User: These are the sequences. The target is the nucleoid-associated protein COB02_09020, from a bacterium, and the binder is an antibody Fv with a heavy and a light chain.
Target: MNDQMSKLLKQAQQMQTDMQDKQSRLNDMTFTGSAGGGMAEVVVDGQMNVKSVKIMPEAVDPDDVEMLEDVILAAIQEAQKKASEEKETEMSSVMGGLKIPGLF
Starting design: VH: EVQLVQSGAEVKKPGASVKVSCKASGFNLDKSSAHWVRQRPGQGLEWIGWIRPHFEYSMFDPKFQGKARITVDASISTAYLELSRLRSDDTAVYYCSRGRLAYWGQGTLVTVSS VL: AVVMTQTPLSLPVTLGQPASISCKSSQSYLNRYRRRSLNWFQQRPGQSPKRLIYLRFKRASGVPDRFSGSGSGTDFTLKISRVEAEDLGVYYCWQRRALRITFGQGTKLEIK

Predicted starting complex, target first:
Amino acid sequence: MNDQMSKLLKQAQQMQTDMQDKQSRLNDMTFTGSAGGGMAEVVVDGQMNVKSVKIMPEAVDPDDVEMLEDVILAAIQEAQKKASEEKETEMSSVMGGLKIPGLF
Amino acid sequence: EVQLVQSGAEVKKPGASVKVSCKASGFNLDKSSAHWVRQRPGQGLEWIGWIRPHFEYSMFDPKFQGKARITVDASISTAYLELSRLRSDDTAVYYCSRGRLAYWGQGTLVTVSS
Amino acid sequence: AVVMTQTPLSLPVTLGQPASISCKSSQSYLNRYRRRSLNWFQQRPGQSPKRLIYLRFKRASGVPDRFSGSGSGTDFTLKISRVEAEDLGVYYCWQRRALRITFGQGTKLEIK
């Protein structure tokens, strides 16, 4: 095994360990989305599962249920965007540590 | 009986600002949105935006973002539309509406001319 | 952005005859997962808009039963079973999406 191949294997092993560590952190994280100036708040986990929904009583207008539906959807989407961005940030730091000789 | 009464007609020069009022009477609709809609001469309805008073939260059509501001004074049951940097093509009748667009004011003509 | 397209833009009618106005949403497949309420305004000449049909098929208070709304998905229709002189004016469809309101262009109902 030449020195270049051995170095690549060590880098790949470290990347695997770093990815497992970051995935474990993500599994324990939560992300909060809010919409409508505080009408609704939604919490998701790192796997995008919805953990809670809170709706302020003052947000409820029985004559305009569609507005509340849109607010809740916006809160979910914000929470999921935060989770996705954190996942990308964590994975990018691992990938940035991998150097492949001759790849450029 | 629910009534929405708007302020009177305005004549403005290009570059000025205008503030139109809309007073609700009959009962207070604090939990409902207040909307502003305009209608330029011979044209259809254009939605400007809305406010949810309790949350001080507003949303605008993109072409009015940064140009329109909507506020509510709940103590006197009055919603306001403020438009800045007026142009001649802002000449229109401006309507307020409440209760998911169920109640409408009489409209306020804003004329922008040099 | 959602576009509401009304057809026709001008509808000449004979009093006593039926009239039909179409409204089509440009919405993507997301409408397949959410039923959106379609609403109709009537604006008589020189007057403010007036709620006519809401929640797709419900008539507002004081609206005669000759008016009916129907449709689903992206295609909706306002029907007048027998046009009367008081029905002349402009009709707008509208929907709420993403906390914003979108109007159709309007359909002018006028005597032939």
Where does the antibody sit?

Reply: Residues count straight along each chain shown. The heavy chain covers the target's Gly36 to Met39 stretch, Met56, Glu58 and Ala59. The light chain faces the helix from Glu66 to Val71, and both chains reach Asp64 and Met67. So the site mixes greasy methionines, bare glycines and many acids. All structures and outcomes here are computed by a model, not measured, so whether any design really binds is unknown.

User: Take the first design: heavy aspartate 30 to threonine, arginine 52 to asparagine and arginine 100 to glutamine, plus light arginine 56 to valine. What happens?

Reply: Heavy Arg52 lies against target Met39 and Met67, and its side chain hydrogen-bonds to the backbone of Glu58 and Ala59. Heavy Arg100 forms salt bridges with Asp64 and Glu66. The other two have no steady contact. This design is less likely to bind, by the model, so the start remains the working design. Asn52 keeps only Met39, and Gln100 hydrogen-bonds to Asp64 without a charge. Shorter reach and lost charge probably hurt, though four replacements share the result.

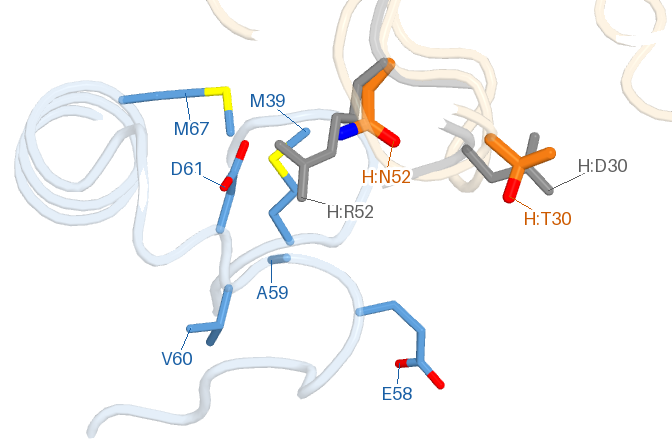
Heavy Arg52 to Asn and Asp30 to Thr, old side chains gray and new ones orange, near target Met39, Glu58 and Met67 in blue. Here and below, any dashes link polar atoms that lie close in one sampled model; the text follows the consensus of the predictions, so the two can differ.

User: From the start again, heavy arginine 52 to histidine, with light tyrosine 29 to serine?

Reply: Arg52 has the contacts just described; light Tyr29 has none that last. Predicted binding is stronger, and both replacements carry forward into the working design. His52 still covers Met39 and Met67 and keeps a hydrogen bond to the backbone of Glu58, losing only the one to Ala59. An aromatic ring probably suits the methionines, but the pair isn't separated.

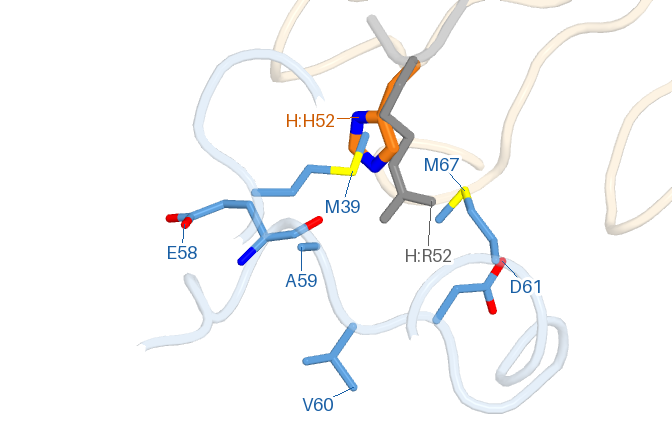
Heavy Arg52 to His beside target Met39, Glu58, Ala59 and Met67.

User: Now heavy histidine 52 to asparagine and heavy arginine 100 to glutamine?

Reply: His52 touches both methionines and Glu58, while Arg100 holds Asp64 and Glu66 by charge. The model expects weaker binding, and the working design stays. Asn52 reaches only Met39; Gln100 keeps a hydrogen bond to Asp64 but no salt bridge. The likely cost is again lost surface and charge, in shares that can't be told apart.

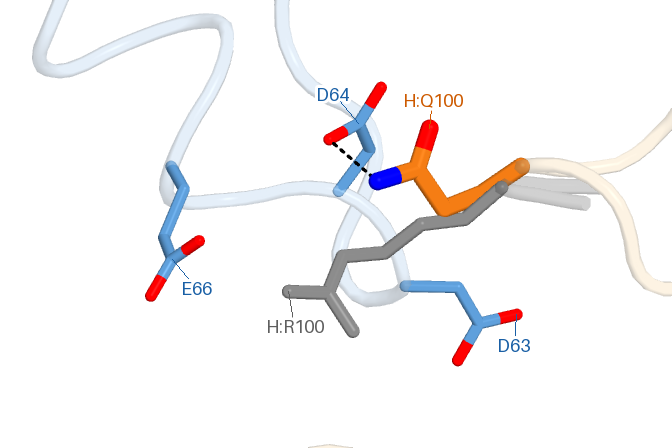
Heavy Arg100 to Gln near target Asp63, Asp64 and Glu66.

User: What about the light chain, with arginine 36 to lysine and leucine 99 to alanine?

Reply: Arg36 makes a salt bridge with target Asp70. Leu99 rests on Asp70 and Val71, and its backbone hydrogen-bonds to Asp70. The pair is predicted to be very harmful, so it is dropped. The model finds no trustworthy placement, which leaves no new contacts to read. Lysine keeps the positive charge, so alanine's smaller greasy surface is one plausible cause, not a proven one.

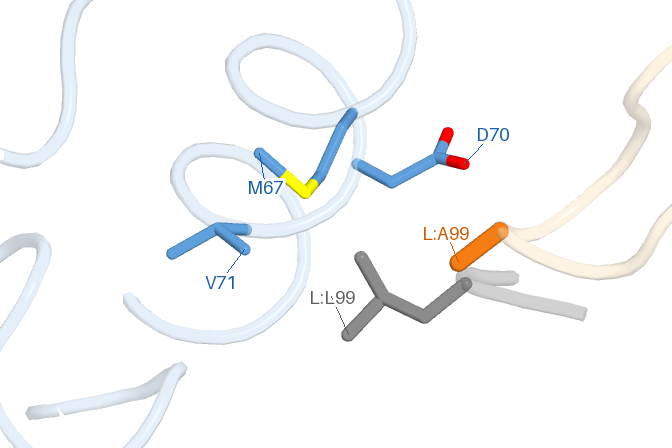
Light Leu99 to Ala near target Met67, Asp70 and Val71.

User: Next, heavy lysine 31 to leucine, histidine 52 to threonine and histidine 54 to tyrosine, with light leucine 99 to lysine?

Reply: Lys31 only grazes the target around Glu58, His54 lies on Glu58, and His52 and Leu99 have the roles already given. By the model, this design is far less likely to bind, and the working design is unchanged. Its placement is too uncertain to give contacts. A charged lysine in place of Leu99 suits Val71 poorly, which may contribute, but four replacements are mixed here.

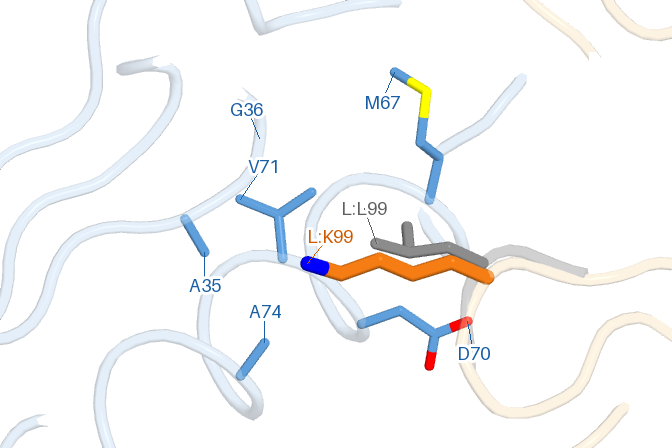
Light Leu99 to Lys, laid onto the earlier design's pose, near target Met67, Asp70 and Val71.

User: And heavy phenylalanine 55 to lysine and tyrosine 57 to asparagine, with light arginine 96 to asparagine and alanine 98 to histidine?

Reply: Phe55 covers target Gly38, Met39, Met56, Glu58 and Ala59, and Tyr57 lies on Gly36 and Gly37. Light Arg96 pairs with Asp64 and touches Met67; Ala98 hydrogen-bonds to Asp70 through its backbone. Predicted binding is much weaker, and nothing carries forward. Again no reliable pose emerges. Losing two aromatic rings over the glycines and methionines is a likely factor, alongside the lost arginine.

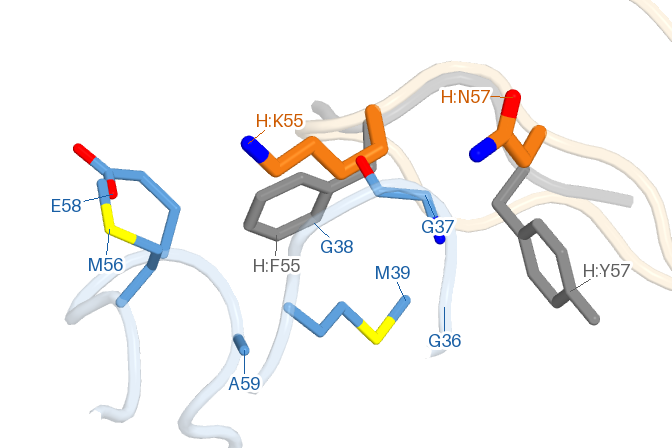
Heavy Phe55 to Lys and Tyr57 to Asn, laid onto the earlier design's pose, near target Gly36, Gly37, Met39 and Met56.

User: Suppose only light arginine 96 becomes alanine and arginine 97 becomes asparagine?

Reply: Arg96 has its salt bridge with Asp64 and its contact with Met67, while Arg97 merely brushes Asp70. The two replacements together are predicted to be helpful, and both join the working design. Yet Ala96 only grazes Glu66, and Asn97 still brushes Asp70. The contacts don't explain the gain; heavy Arg100 does still answer the charge of Asp64.

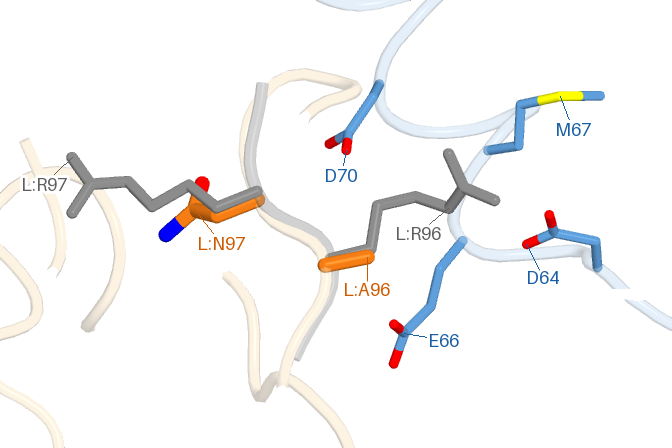
Light Arg96 to Ala and Arg97 to Asn near target Asp64, Glu66, Met67 and Asp70.

User: On that design, heavy histidine 54 to glutamine and arginine 100 to histidine?

Reply: His54 lies on Glu58, and Arg100 pairs with Asp64 and Glu66. The model rates this design far less likely to bind, so both are discarded. No dependable contacts can be given. With light Arg96 gone, heavy Arg100 is the one salt bridge to Asp64, and histidine is a weaker positive partner. That is a reasonable suspicion, with Gln54 not excluded.

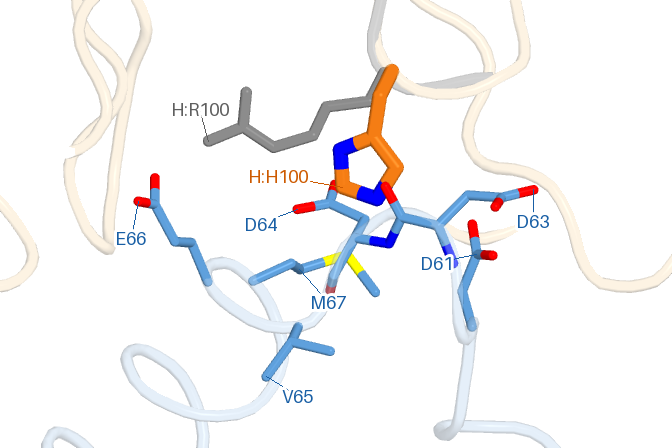
Heavy Arg100 to His, laid onto the earlier design's pose, near target Asp63, Asp64 and Glu66.

User: Light asparagine 97 to aspartate and leucine 99 to methionine?

Reply: Asn97 brushes Asp70; Leu99 touches Met67, Asp70 and Val71, with its backbone bond to Asp70. The pair is predicted to be harmless, with no real change either way, and the working design stays as it was. Met99 repeats every contact of Leu99, as befits another greasy side chain, and Asp97 still only brushes Asp70. Heavy Trp50 loses its touch on Met39.

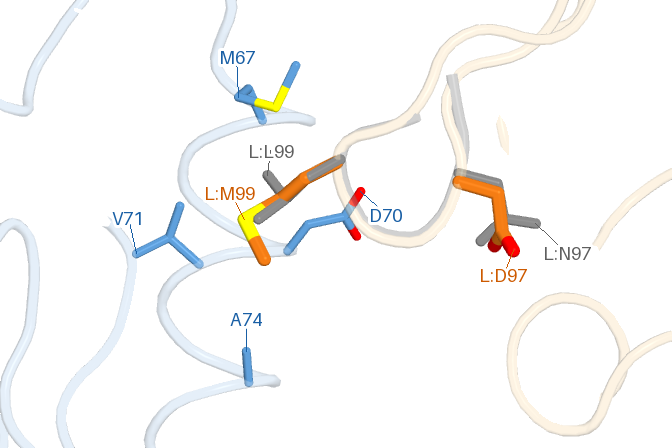
Light Leu99 to Met and Asn97 to Asp near target Met67, Asp70 and Val71.

User: Then heavy lysine 31 to leucine and arginine 100 to proline, with light alanine 96 to arginine and arginine 100 to leucine?

Reply: Lys31 lies against Glu58, heavy Arg100 holds Asp64 and Glu66, Ala96 grazes Glu66, and light Arg100 touches nothing steadily. This design is more likely to bind, by the model, and all four replacements enter the working design. Leu31 stays on Glu58 and Pro100 rests on Asp64. Light Arg96 regains its salt bridge with Asp64 and its contact with Met67, heavy His52 gains Met67, and heavy Arg98 pairs with Asp63. New charge pairs probably make up for the lost one, but no single replacement can be credited.

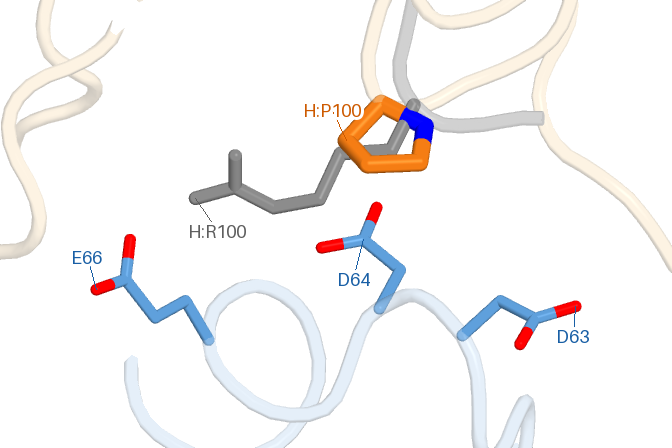
Heavy Arg100 to Pro near target Asp63, Asp64 and Glu66.

User: Heavy phenylalanine 55 and tyrosine 57 both to isoleucine, with light arginine 34 to lysine and asparagine 97 to tyrosine?

Reply: Phe55 and Tyr57 cover the stretch from Gly36 to Met39, with Phe55 also on Met56, Glu58 and Ala59. Light Arg34 forms salt bridges with Glu69 and Asp70, and Asn97 brushes Asp70. Much weaker binding is predicted, and the working design holds. The pose is too unsure to read. Isoleucine is greasy but not aromatic, so the missing rings may matter; the light replacements cloud this.

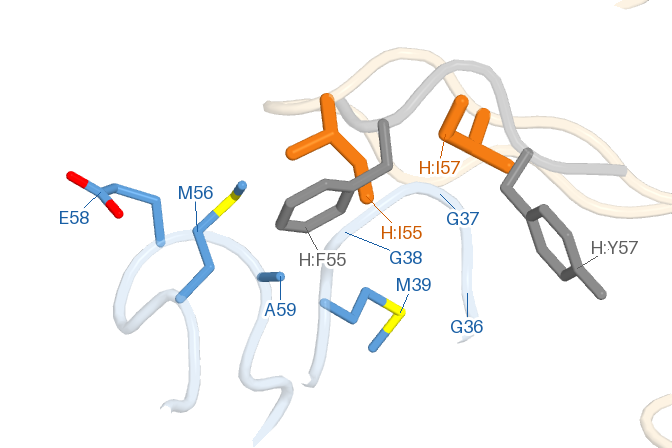
Heavy Phe55 and Tyr57 to Ile near target Gly36, Gly37, Met39 and Met56.

User: Heavy serine 32 to glycine, with light arginine 96 to threonine?

Reply: Ser32 only grazes target Asp61, whereas Arg96 pairs with Asp64 and touches Met67. The combination is predicted to be very harmful and is not kept. No confident contacts replace the old ones. Threonine has no charge to offer Asp64, and heavy residue 100 is now proline, so nothing nearby clearly compensates. That fits, though Gly32 could also contribute.

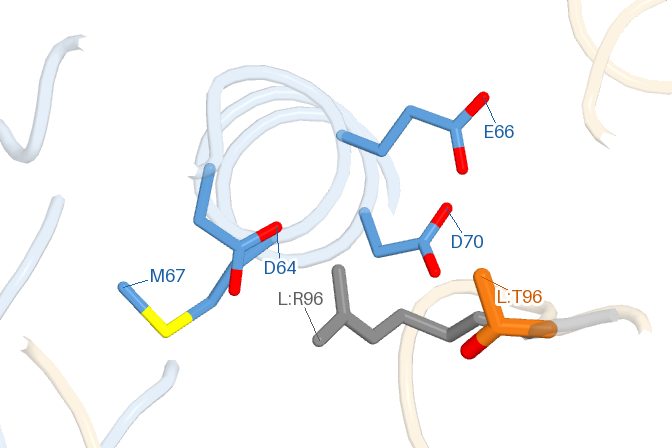
Light Arg96 to Thr, laid onto the earlier design's pose, near target Asp64, Glu66 and Met67.

User: Heavy histidine 54 to tyrosine and light alanine 60 to aspartate?

Reply: His54 lies on Glu58, and Ala60 has no steady contact. Predicted binding is about the same, so the working design is left alone. Tyr54 also lies on Glu58, and Asp60 touches nothing steadily. One aromatic ring seems to stand in for another here.

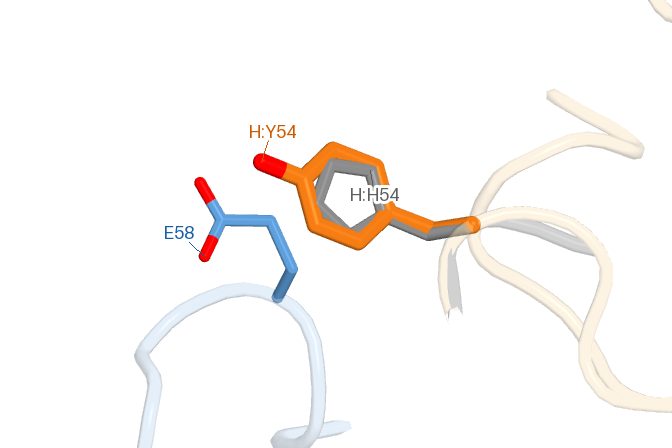
Heavy His54 to Tyr near target Glu58.

User: Heavy leucine 31 to lysine and proline 100 to asparagine, with light arginine 96 to asparagine and leucine 99 to phenylalanine?

Reply: Leu31 touches Glu58, Pro100 touches Asp64, Arg96 pairs with Asp64, and Leu99 covers Met67, Asp70 and Val71. The model favors the working design over this one, which it expects to bind less well. Lys31 stays on Glu58, and Asn100 gains a hydrogen bond to the backbone of Asp63. But Asn96 only grazes its neighbors, Phe99 shifts toward Ala74 and loses Met67 and the backbone bond, and heavy Arg98 loses Asp63. Fewer charge pairs probably weigh most, without proof.

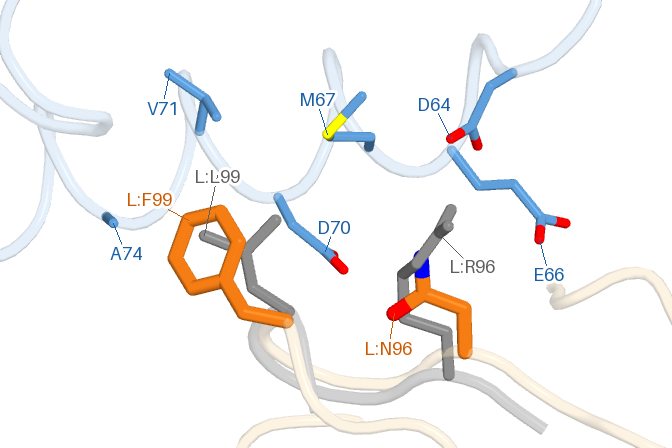
Light Leu99 to Phe and Arg96 to Asn near target Asp64, Met67, Asp70 and Val71.

User: Heavy serine 32 to threonine and tryptophan 50 to tyrosine?

Reply: Ser32 grazes Asp61, and Trp50 covers Met39 and Met67. This design is predicted to bind less well, and neither replacement is kept. Thr32 gains a hydrogen bond to Asp61, but Tyr50 touches only Met67. Tyr57 picks up Met39, while His52 loses Met67 and light Ala98 loses its backbone bond. Tyrosine's smaller, more polar ring likely covers the methionines less well.

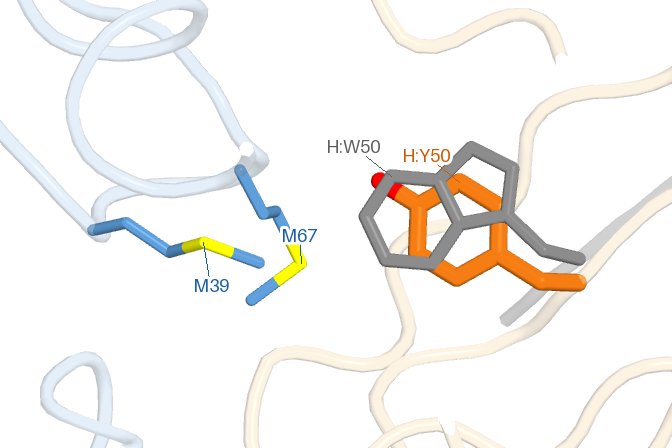
Heavy Trp50 to Tyr near target Met39 and Met67.

User: Heavy serine 32 to threonine and histidine 54 to tyrosine, with light arginine 35 to aspartate and arginine 56 to leucine?

Reply: Ser32 grazes Asp61, His54 lies on Glu58, and the two light arginines have no steady contact. The model sees no meaningful difference, so the working design stands. Thr32 and Tyr54 keep their predecessors' contacts, and the light replacements still touch nothing steadily. Heavy Arg98 gains a salt bridge with Asp61 while Ala98 loses its bond to Asp70, which may roughly cancel.

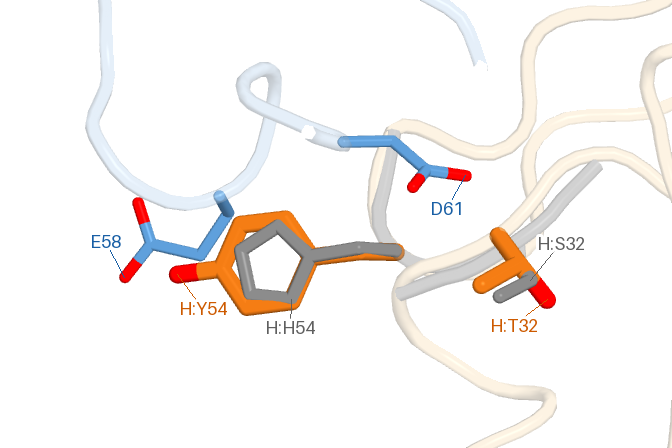
Heavy His54 to Tyr and Ser32 to Thr near target Glu58 and Asp61.

User: Which design is best overall?

Reply: It is the one with heavy Leu31, His52 and Pro100, and light Ser29, Asn97 and Leu100; light Arg96 is back to its starting identity. By the model it is far more likely to bind than the start, though its predicted interface is only moderately confident.
Final design: VH: EVQLVQSGAEVKKPGASVKVSCKASGFNLDLSSAHWVRQRPGQGLEWIGWIHPHFEYSMFDPKFQGKARITVDASISTAYLELSRLRSDDTAVYYCSRGPLAYWGQGTLVTVSS VL: AVVMTQTPLSLPVTLGQPASISCKSSQSSLNRYRRRSLNWFQQRPGQSPKRLIYLRFKRASGVPDRFSGSGSGTDFTLKISRVEAEDLGVYYCWQRNALLITFGQGTKLEIK

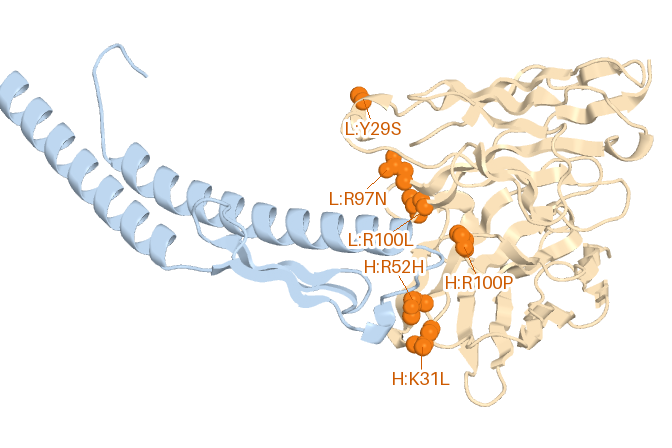
The whole final complex, target pale blue and binder pale orange, with side chains that differ from the start as orange spheres.

User: So what does this target want from a binder?

Reply: The predictions favor aromatic rings from the heavy chain over the glycines and methionines: Trp50, His52, Phe55 and Tyr57. Asparagine at 52 appears only in weaker designs, and non-aromatic replacements at 55 and 57 only in much weaker ones, always in company. At heavy 54, histidine and tyrosine look interchangeable on Glu58.

The acids favor arginines: light Arg34 and Arg36 toward Glu69 and Asp70, and light Arg96 toward Asp64. Lysine at 34 or 36 is untested alone. Light 96 depends on context, since alanine is tolerated while heavy Arg100 is present. With heavy Pro100, asparagine or threonine at light 96 appears only in weaker designs. Heavy 100 itself is unsettled: proline works alongside light Arg96, while glutamine, histidine and asparagine all sit in weaker combinations.

Light 99 favors a greasy, mid-sized side chain, leucine or methionine, against Met67 and Val71; alanine, lysine and phenylalanine fall in weaker groups. The things to avoid, then, are stripping rings from the methionine and glycine patch, putting charge at light 99, and leaving Asp64 without a positive partner.